The target is a DNA methylase from Pseudomonas, and the binder is a nanobody (VHH).

Target sequence: MPPKHRPLPAWHKQRARELRTTATDAEVRLWYCLRSGRLGGLKFRRQHPLPPYILDFYCEAAKLAVELDGSQHGGEDDAARTLDLEREGIMVLRFWNDQALKETEAVLQEIYRVASERIALLTL

Starting nanobody: QVQLQESGGGLVQAGGSLRLSCAASEHTSRIQTVGWFRQAPGKEREFVAAIIVGDGRTYYADSVKGRFTISRDNAKRTQYLQMSSLKPEDTAVYYCAANRYQTTGRLDSYYQYWGQGTQVTVSS

Co-folded model of the target and the binder:
């Protein structure tokens, strides 16, 4: 085998696995805190379809999507997605995966604050 | 509590440049999005520019794209708005804004923390 076709070094494989595990852990951690009305009685749904999109976590009463981000984005897709969702009356909050894992309580407080403000506005 | 303070406003001739600065308190490690808004007399406050702290993505209102540049010095907890090719229509009070989540949304309701504003006046 030519040397230029060597497999990726072990640290590359370990790094890729670590990134995938962090994303899974963050989604699981946040869903555990949001499910069954655990955050102040707010009703969240996971993997909520809104074609062409699927929202990570969605609260209908607040018209609020909460999404986890652990990857680099080009920026353009995120902005267009946000504009499309705003046309449906949906506000989008994003948190880094490691933010959700390392600062879970602070993330939940921001979600609760925004959701509560939105509910108050929407029920006027 | 995050506190924001703008500086660098003033009077400038059309075609000129100004650089606005916005400094934040020591709690800025939890700030995820920083932005600039402006309000001209008799008009609603409008989005100008934003930067995502974690990865440096930027986005701009169409009216300033190509003329204004947002940047951030994370070590100084300071963001900047470099304004070039200024027009009389850019005359407004400019507000620094921030929140504890990522957003590409352009509504002021996305932003939790606000400065007091700095006046920019562009003369003909």
């Amino acid at each position: 085998m030519p040397p230029k076709h060597r497999p990726l070094p072990a640290w590359h494989k370990q790094r890729a696995r670590e990134l995938r595990t962090t994303a899974t852990d963050a989604e699981v951690r946040l869903w555990y805190c949001l499910r069954s009305g655990r955050l102040g009685g707010l009703k969240f749904r996971r993997q909520h379809p809104l074609p062409p999109y699927i929202l990570d976590f969605y609260c209908e009463a607040a018209k609020l999507a909460v999404e986890l981000d652990g990857s680099q984005h080009g920026g353009e897709d995120d902005a267009a997605r946000t504009l499309d969702l705003e046309r449906e009356g949906i506000m989008v909050l994003r948190f880094w995966n490691d933010q959700a894992l390392k600062e879970t309580e602070a993330v939940l407080q921001e979600i609760y604050r925004v959701a509560s403000e939105r509910i108050a506005l929407l029920t006027l | 509590q995050v506190q924001l303070q703008e500086s660098g406003g003033g009077l400038v001739q059309a075609g000129g440049s100004l650089r606005l600065s916005c400094a934040a308190s020591e709690h800025t490690s939890r700030i995820q999005t920083v932005g600039w808004f402006r309000q001209a007399p008799g008009k609603e406050r409008e989005f100008v520019a934003a930067i995502i702290v974690g990865d440096g993505r930027t986005y701009y209102a169409d009216s300033v794209k190509g003329r204004f540049t947002i940047s951030r010095d994370n070590a100084k907890r300071t963001q900047y708005l470099q304004m070039s090719s200024l027009k009389p229509e850019d005359t407004a009070v400019y507000y620094c804004a921030a929140n504890r989540y990522q957003t590409t949304g352009r509504l002021d309701s996305y932003y939790q923390y606000w400065g007091q504003g700095t006046q920019v006046t562009v003369s003909s």

The site comprises the target's M91–R94–F95 strand, the adjoining W96, and nearby helices and loops. Hydrophobic side chains (M91, L93, F95, W96, V114) lie among acidic ones (D69, D78, E86, E110) and the basic R94 and R113. Both chains are numbered sequentially, without an antibody numbering scheme.

All structures are computed, so every effect on binding is a prediction rather than a measurement. Each mutant is made from and compared with the baseline, the best design so far. Mutations are always in the binder.

## Mutant 1: R57T and Q112W

R57T with Q112W has a negative predicted effect. In the baseline, R57 in CDR2 forms salt bridges with target D69 and D78, while Q112 in CDR3 rests against target R113. The mutant cannot be placed reliably on the target. Threonine cannot pair charges as arginine does, although the bulky tryptophan may also contribute.

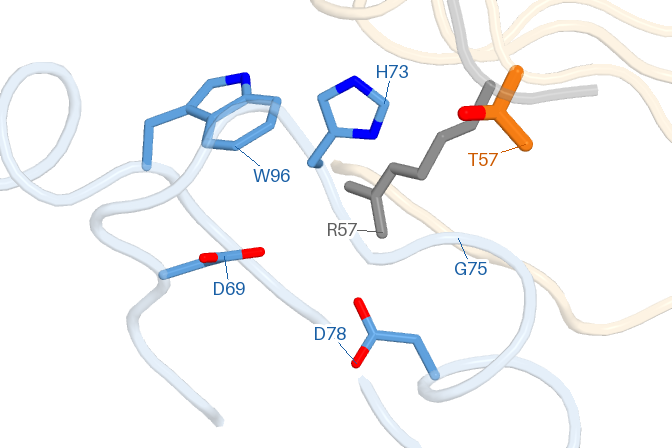
R57T near target D69, D78 and W96, with the old side chain gray, the new one orange and target residues blue. Here and below, any dashes link polar atoms that lie close in one sampled model; the text follows the consensus of the predictions, so the two can differ.

## Mutant 2: D55S and Y110L

For D55S with Y110L, the predicted effect is negative. Binder D55 lies against target W96. Y110, in CDR3, contacts target M91 and hydrogen-bonds to E86 and the V92 backbone. No dependable pose emerges, but leucine lacks tyrosine's hydroxyl, so lost hydrogen bonding is one plausible cause.

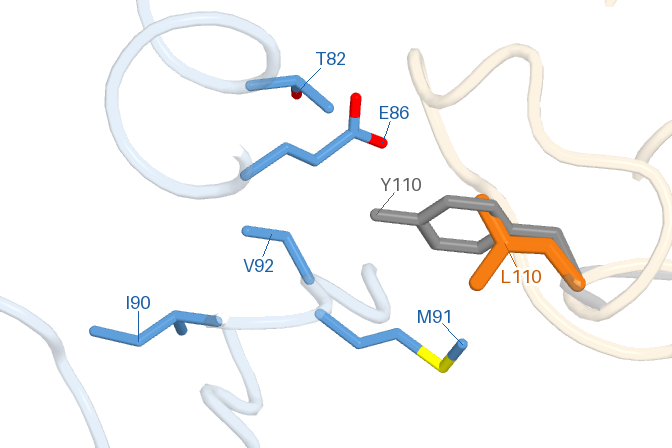
Y110L, overlaid on the baseline pose, near target E86, M91 and V92.

## Mutant 3: Y101R

Y101R has a strongly negative predicted effect. This CDR3 tyrosine covers target L93, F95 and V114. The mutant's placement is uncertain, but a charged side chain probably suits this hydrophobic patch poorly.

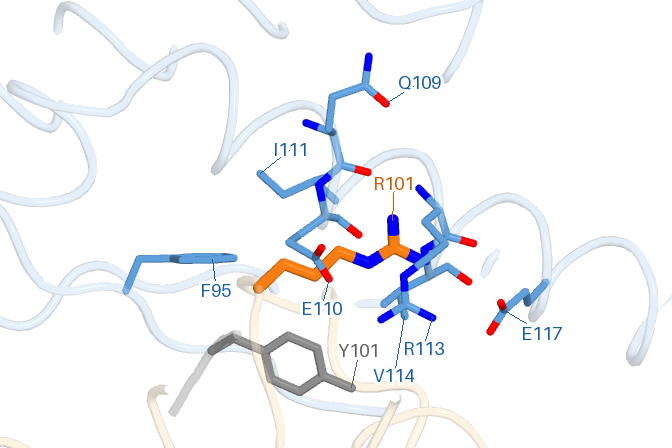
Y101R, overlaid on the baseline pose, near target F95, E110 and V114.

## Mutant 4: G54N and Q102L

Together, G54N and Q102L have a positive predicted effect, and both enter the baseline. In CDR2, G54 only grazes target W96, whereas N54 lies against it. In CDR3, L102 retains glutamine's packing with target R94 and W96 and adds D69, although the backbone hydrogen bond to R94 is not seen in this model.

Elsewhere, binder R106 gains a backbone hydrogen bond to target E86, binder D55 leaves W96, and binder Y101 trades target L93 and V114 for E110. Better packing around W96 may explain the gain, but neither mutation can be credited alone.

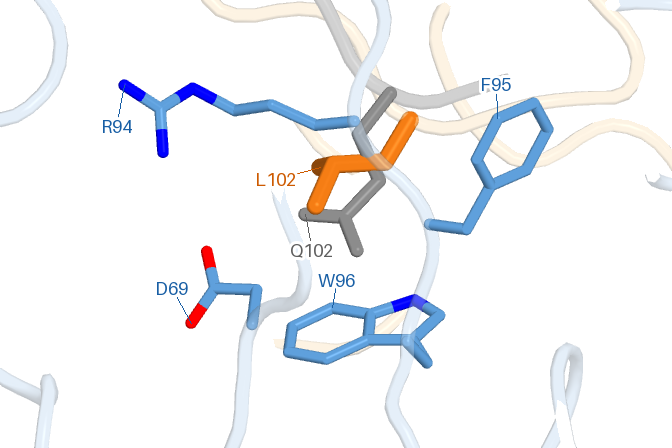
Q102L beside target D69, R94, F95 and W96.

## Mutant 5: T104P and Y110D

The predicted effect of T104P with Y110D is strongly negative. In the baseline, T104 in CDR3 hydrogen-bonds to target T82 and R94, and Y110 engages target E86, M91 and V92. The mutant has no reliable pose. Proline removes a hydroxyl and constrains the loop, while aspartate would bring a like charge toward E86; either could be costly.

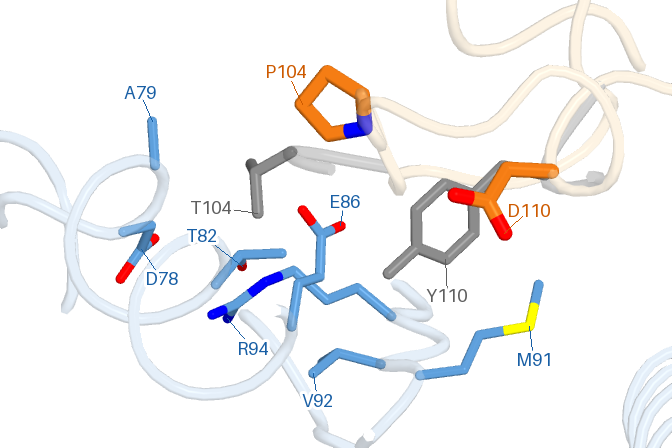
T104P and Y110D, overlaid on the baseline pose, near target T82, E86, M91 and R94.

## Mutant 6: L102R

L102R gives a negative predicted effect. Arginine keeps leucine's packing partners, forms salt bridges with target D69 and D78, and makes a backbone hydrogen bond with R94. However, its charge sits close to that of R94, binder T104 loses packing, and binder R106 loses its bond to target E86. Repulsion and disturbed neighbors appear to outweigh the new salt bridges.

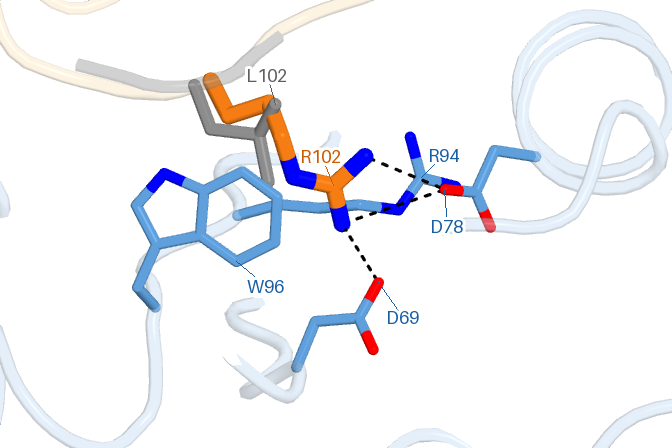
L102R among target D69, D78, R94 and W96.

## Mutant 7: T104L and Y110V

Combining T104L and Y110V has a strongly negative predicted effect. L104 contacts target A79, without threonine's hydrogen bonds to T82 and R94. V110 touches target M91 and L93, without tyrosine's bonds to E86 and V92. Hydrophobic contact seems a poor substitute for these polar interactions, though each position's share is unresolved.

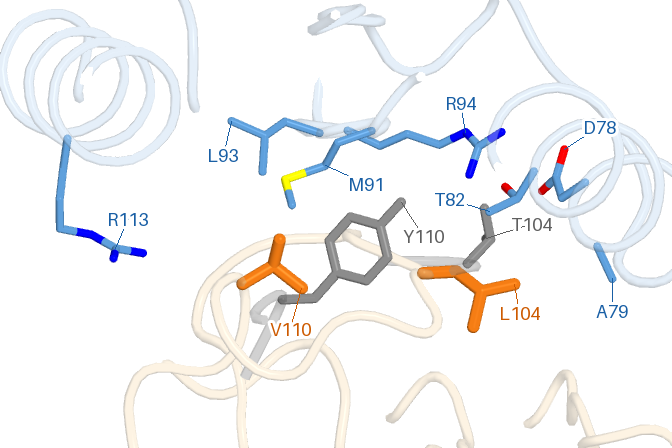
Y110V and T104L near target A79, T82, M91, L93 and R94.

## Mutant 8: L102R and Y110L

When L102R is paired with Y110L, the predicted effect is strongly negative. The baseline holds L102 against target R94 and W96, and Y110 against target E86 and V92; the mutant's contacts cannot be assigned. Because L102R alone is less damaging, losing the tyrosine probably adds its own cost.

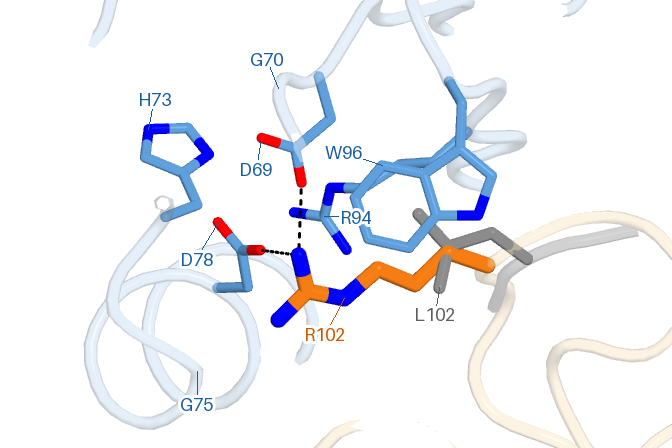
L102R near target D69, H73, D78, R94 and W96.

## Mutant 9: T104Q and Y110L

T104Q plus Y110L yields a strongly negative predicted effect, with no trustworthy pose. Glutamine is polar but may be too long to reproduce threonine's bonds to target T82 and R94. The loss of Y110's bonds to target E86 and V92 could equally be responsible.

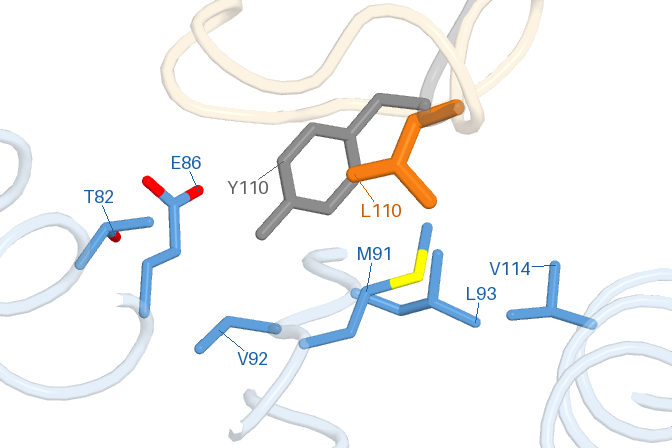
Y110L, overlaid on the baseline pose, near target E86, M91, V92 and L93.

## Mutant 10: R57K and L107P

With R57K and L107P, the predicted effect is strongly negative. Baseline R57 bridges target D69 and D78, and L107 in CDR3 leans on target E86. The mutant's pose is unresolved. Lysine preserves the charge but not arginine's hydrogen-bonding geometry, and proline may distort CDR3.

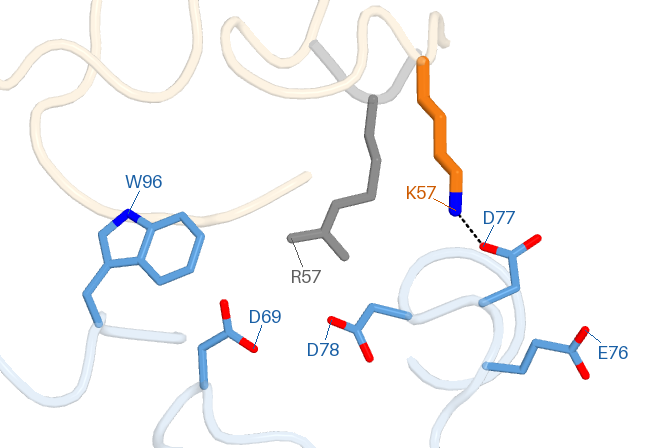
R57K near target D69, D78 and W96.

## Mutant 11: I52K and T104S

I52K with T104S has a strongly negative predicted effect. I52 in CDR2 only brushes target W96, while T104 contacts target D78, T82 and R94. Without a reliable mutant pose, explanations are tentative: lysine may fit poorly beside W96, and serine keeps the hydroxyl but lacks the methyl group that may position it.

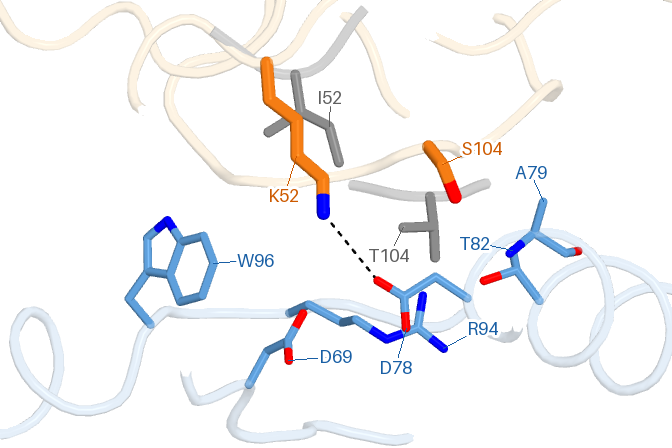
T104S and I52K near target D78, T82, R94 and W96.

## Mutant 12: Y101A and S109G

The predicted effect of Y101A with S109G is positive, and both CDR3 mutations are carried forward. A101 keeps tyrosine's contact with target F95 but gives up E110. S109 skims target M91, and G109 also lightly touches target R113, V114 and E117.

Binder R100 and Y110 gain backbone hydrogen bonds to target Q99 and R113, respectively, while binder Q112 loses its bond to E110. Smaller side chains may let the loop settle more closely. In this context, the ring at 101 is dispensable.

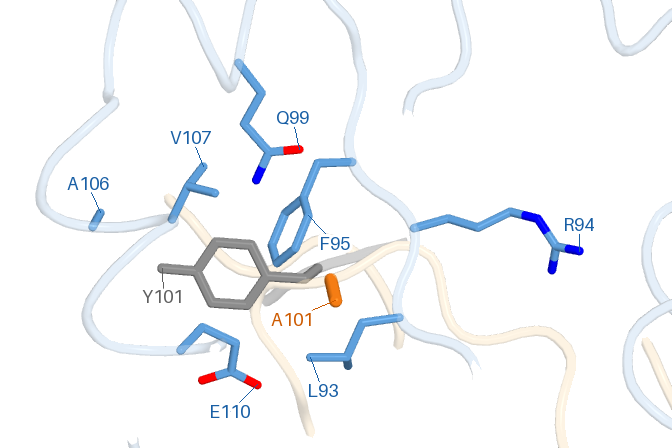
Y101A near target L93, F95 and E110.

## Mutant 13: R30Q

R30Q has an essentially neutral predicted effect, so the baseline keeps R30. Both residues make only marginal contact with target E103, suggesting that charge at this CDR1 position matters little.

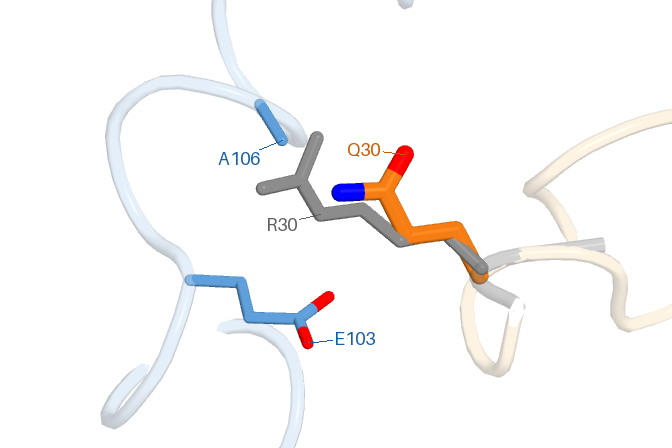
R30Q near target E103 and A106.

## Mutant 14: T103V

For T103V, the predicted effect is positive, and the mutation joins the baseline. Neither residue at this CDR3 position touches the target consistently. Elsewhere, binder N99 gains hydrogen bonds to target E110 and R113, and binder T104 loses contact with target A79. Direct contacts do not explain the gain; exchanging a hydroxyl for a methyl may favor a better-fitting loop shape.

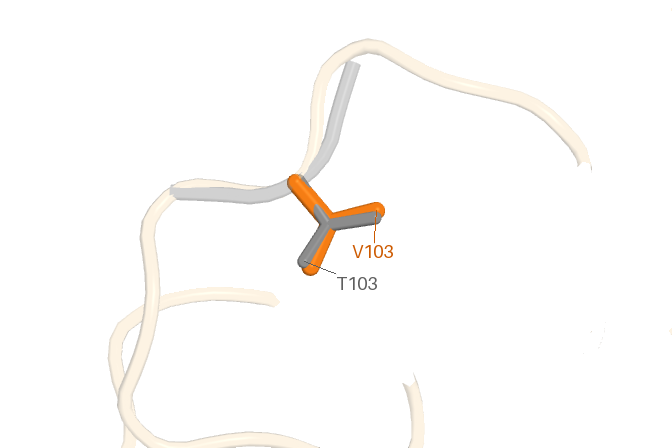
T103V, with no target residue close enough to be drawn.

## Mutant 15: N54Y and R106D

N54Y together with R106D produces a strongly negative predicted effect, and the binder adopts a different pose. N54 only grazes target W96 in the current baseline, whereas Y54 lies on target M91, L93 and V114 and hydrogen-bonds to E110 and R113. R106 in CDR3 contacts target L83 and E86, but D106 has no stable partner. The tyrosine's bulk, or repulsion between aspartate and E86, may displace the binder, and the new contacts do not appear to compensate.

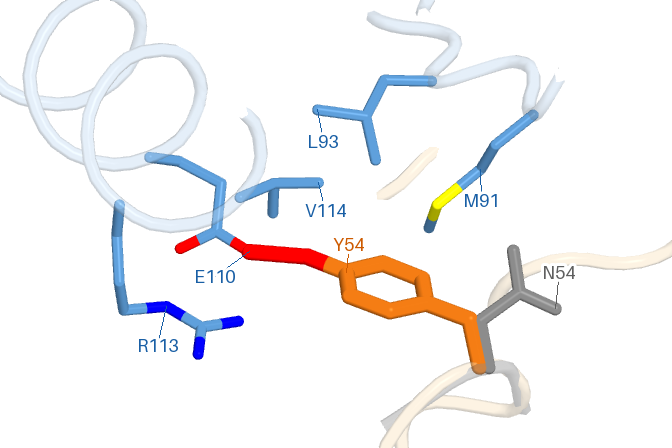
N54Y, with the old binder overlaid on the new pose, near target M91, L93, E110, R113 and V114.

## Final design and site preferences

The best design carries G54N, Y101A, Q102L, T103V and S109G. Relative to the start, the predicted effect is strongly positive, and the interface is modeled with confidence.

Final nanobody: QVQLQESGGGLVQAGGSLRLSCAASEHTSRIQTVGWFRQAPGKEREFVAAIIVNDGRTYYADSVKGRFTISRDNAKRTQYLQMSSLKPEDTAVYYCAANRALVTGRLDGYYQYWGQGTQVTVSS

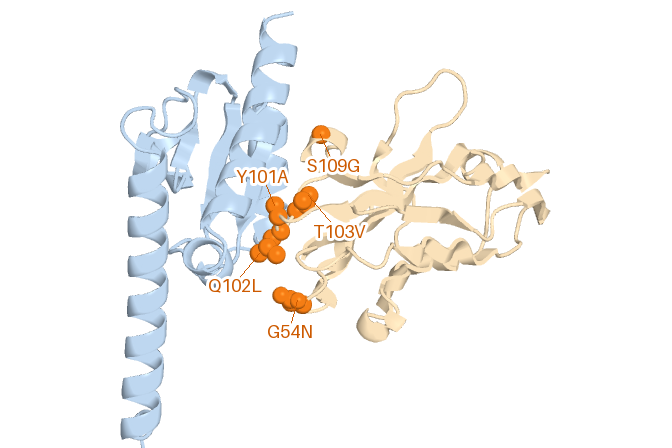
The final complex, with the target pale blue, the binder pale orange and side chains that differ from the start as orange spheres.

CDR3 carries most of the modeled interface. The predictions favor an uncharged, hydrophobic residue at binder position 102, where leucine meets target D69, R94, F95 and W96 and, in the final model, pairs with the R94 backbone. They also favor residues that combine fit with hydrogen bonding: threonine at 104 for target T82 and R94, and tyrosine at 110 for target E86 and the M91–L93 stretch. Support comes from binder R57, paired with target D78, and binder R106 and L107, beside target E86. Evidence for keeping these residues at 57, 104, 106, 107 and 110 comes from paired mutations.

Small residues at 101 and 109 are favored together, as is valine at 103, which probably acts through loop shape. The predictions argue against arginine at 101 or 102, proline at the tested CDR3 positions, and trading the hydrogen bonds of 104 and 110 for hydrophobic contact alone. Added salt bridges or packing are not favored when they come at the expense of the established interface.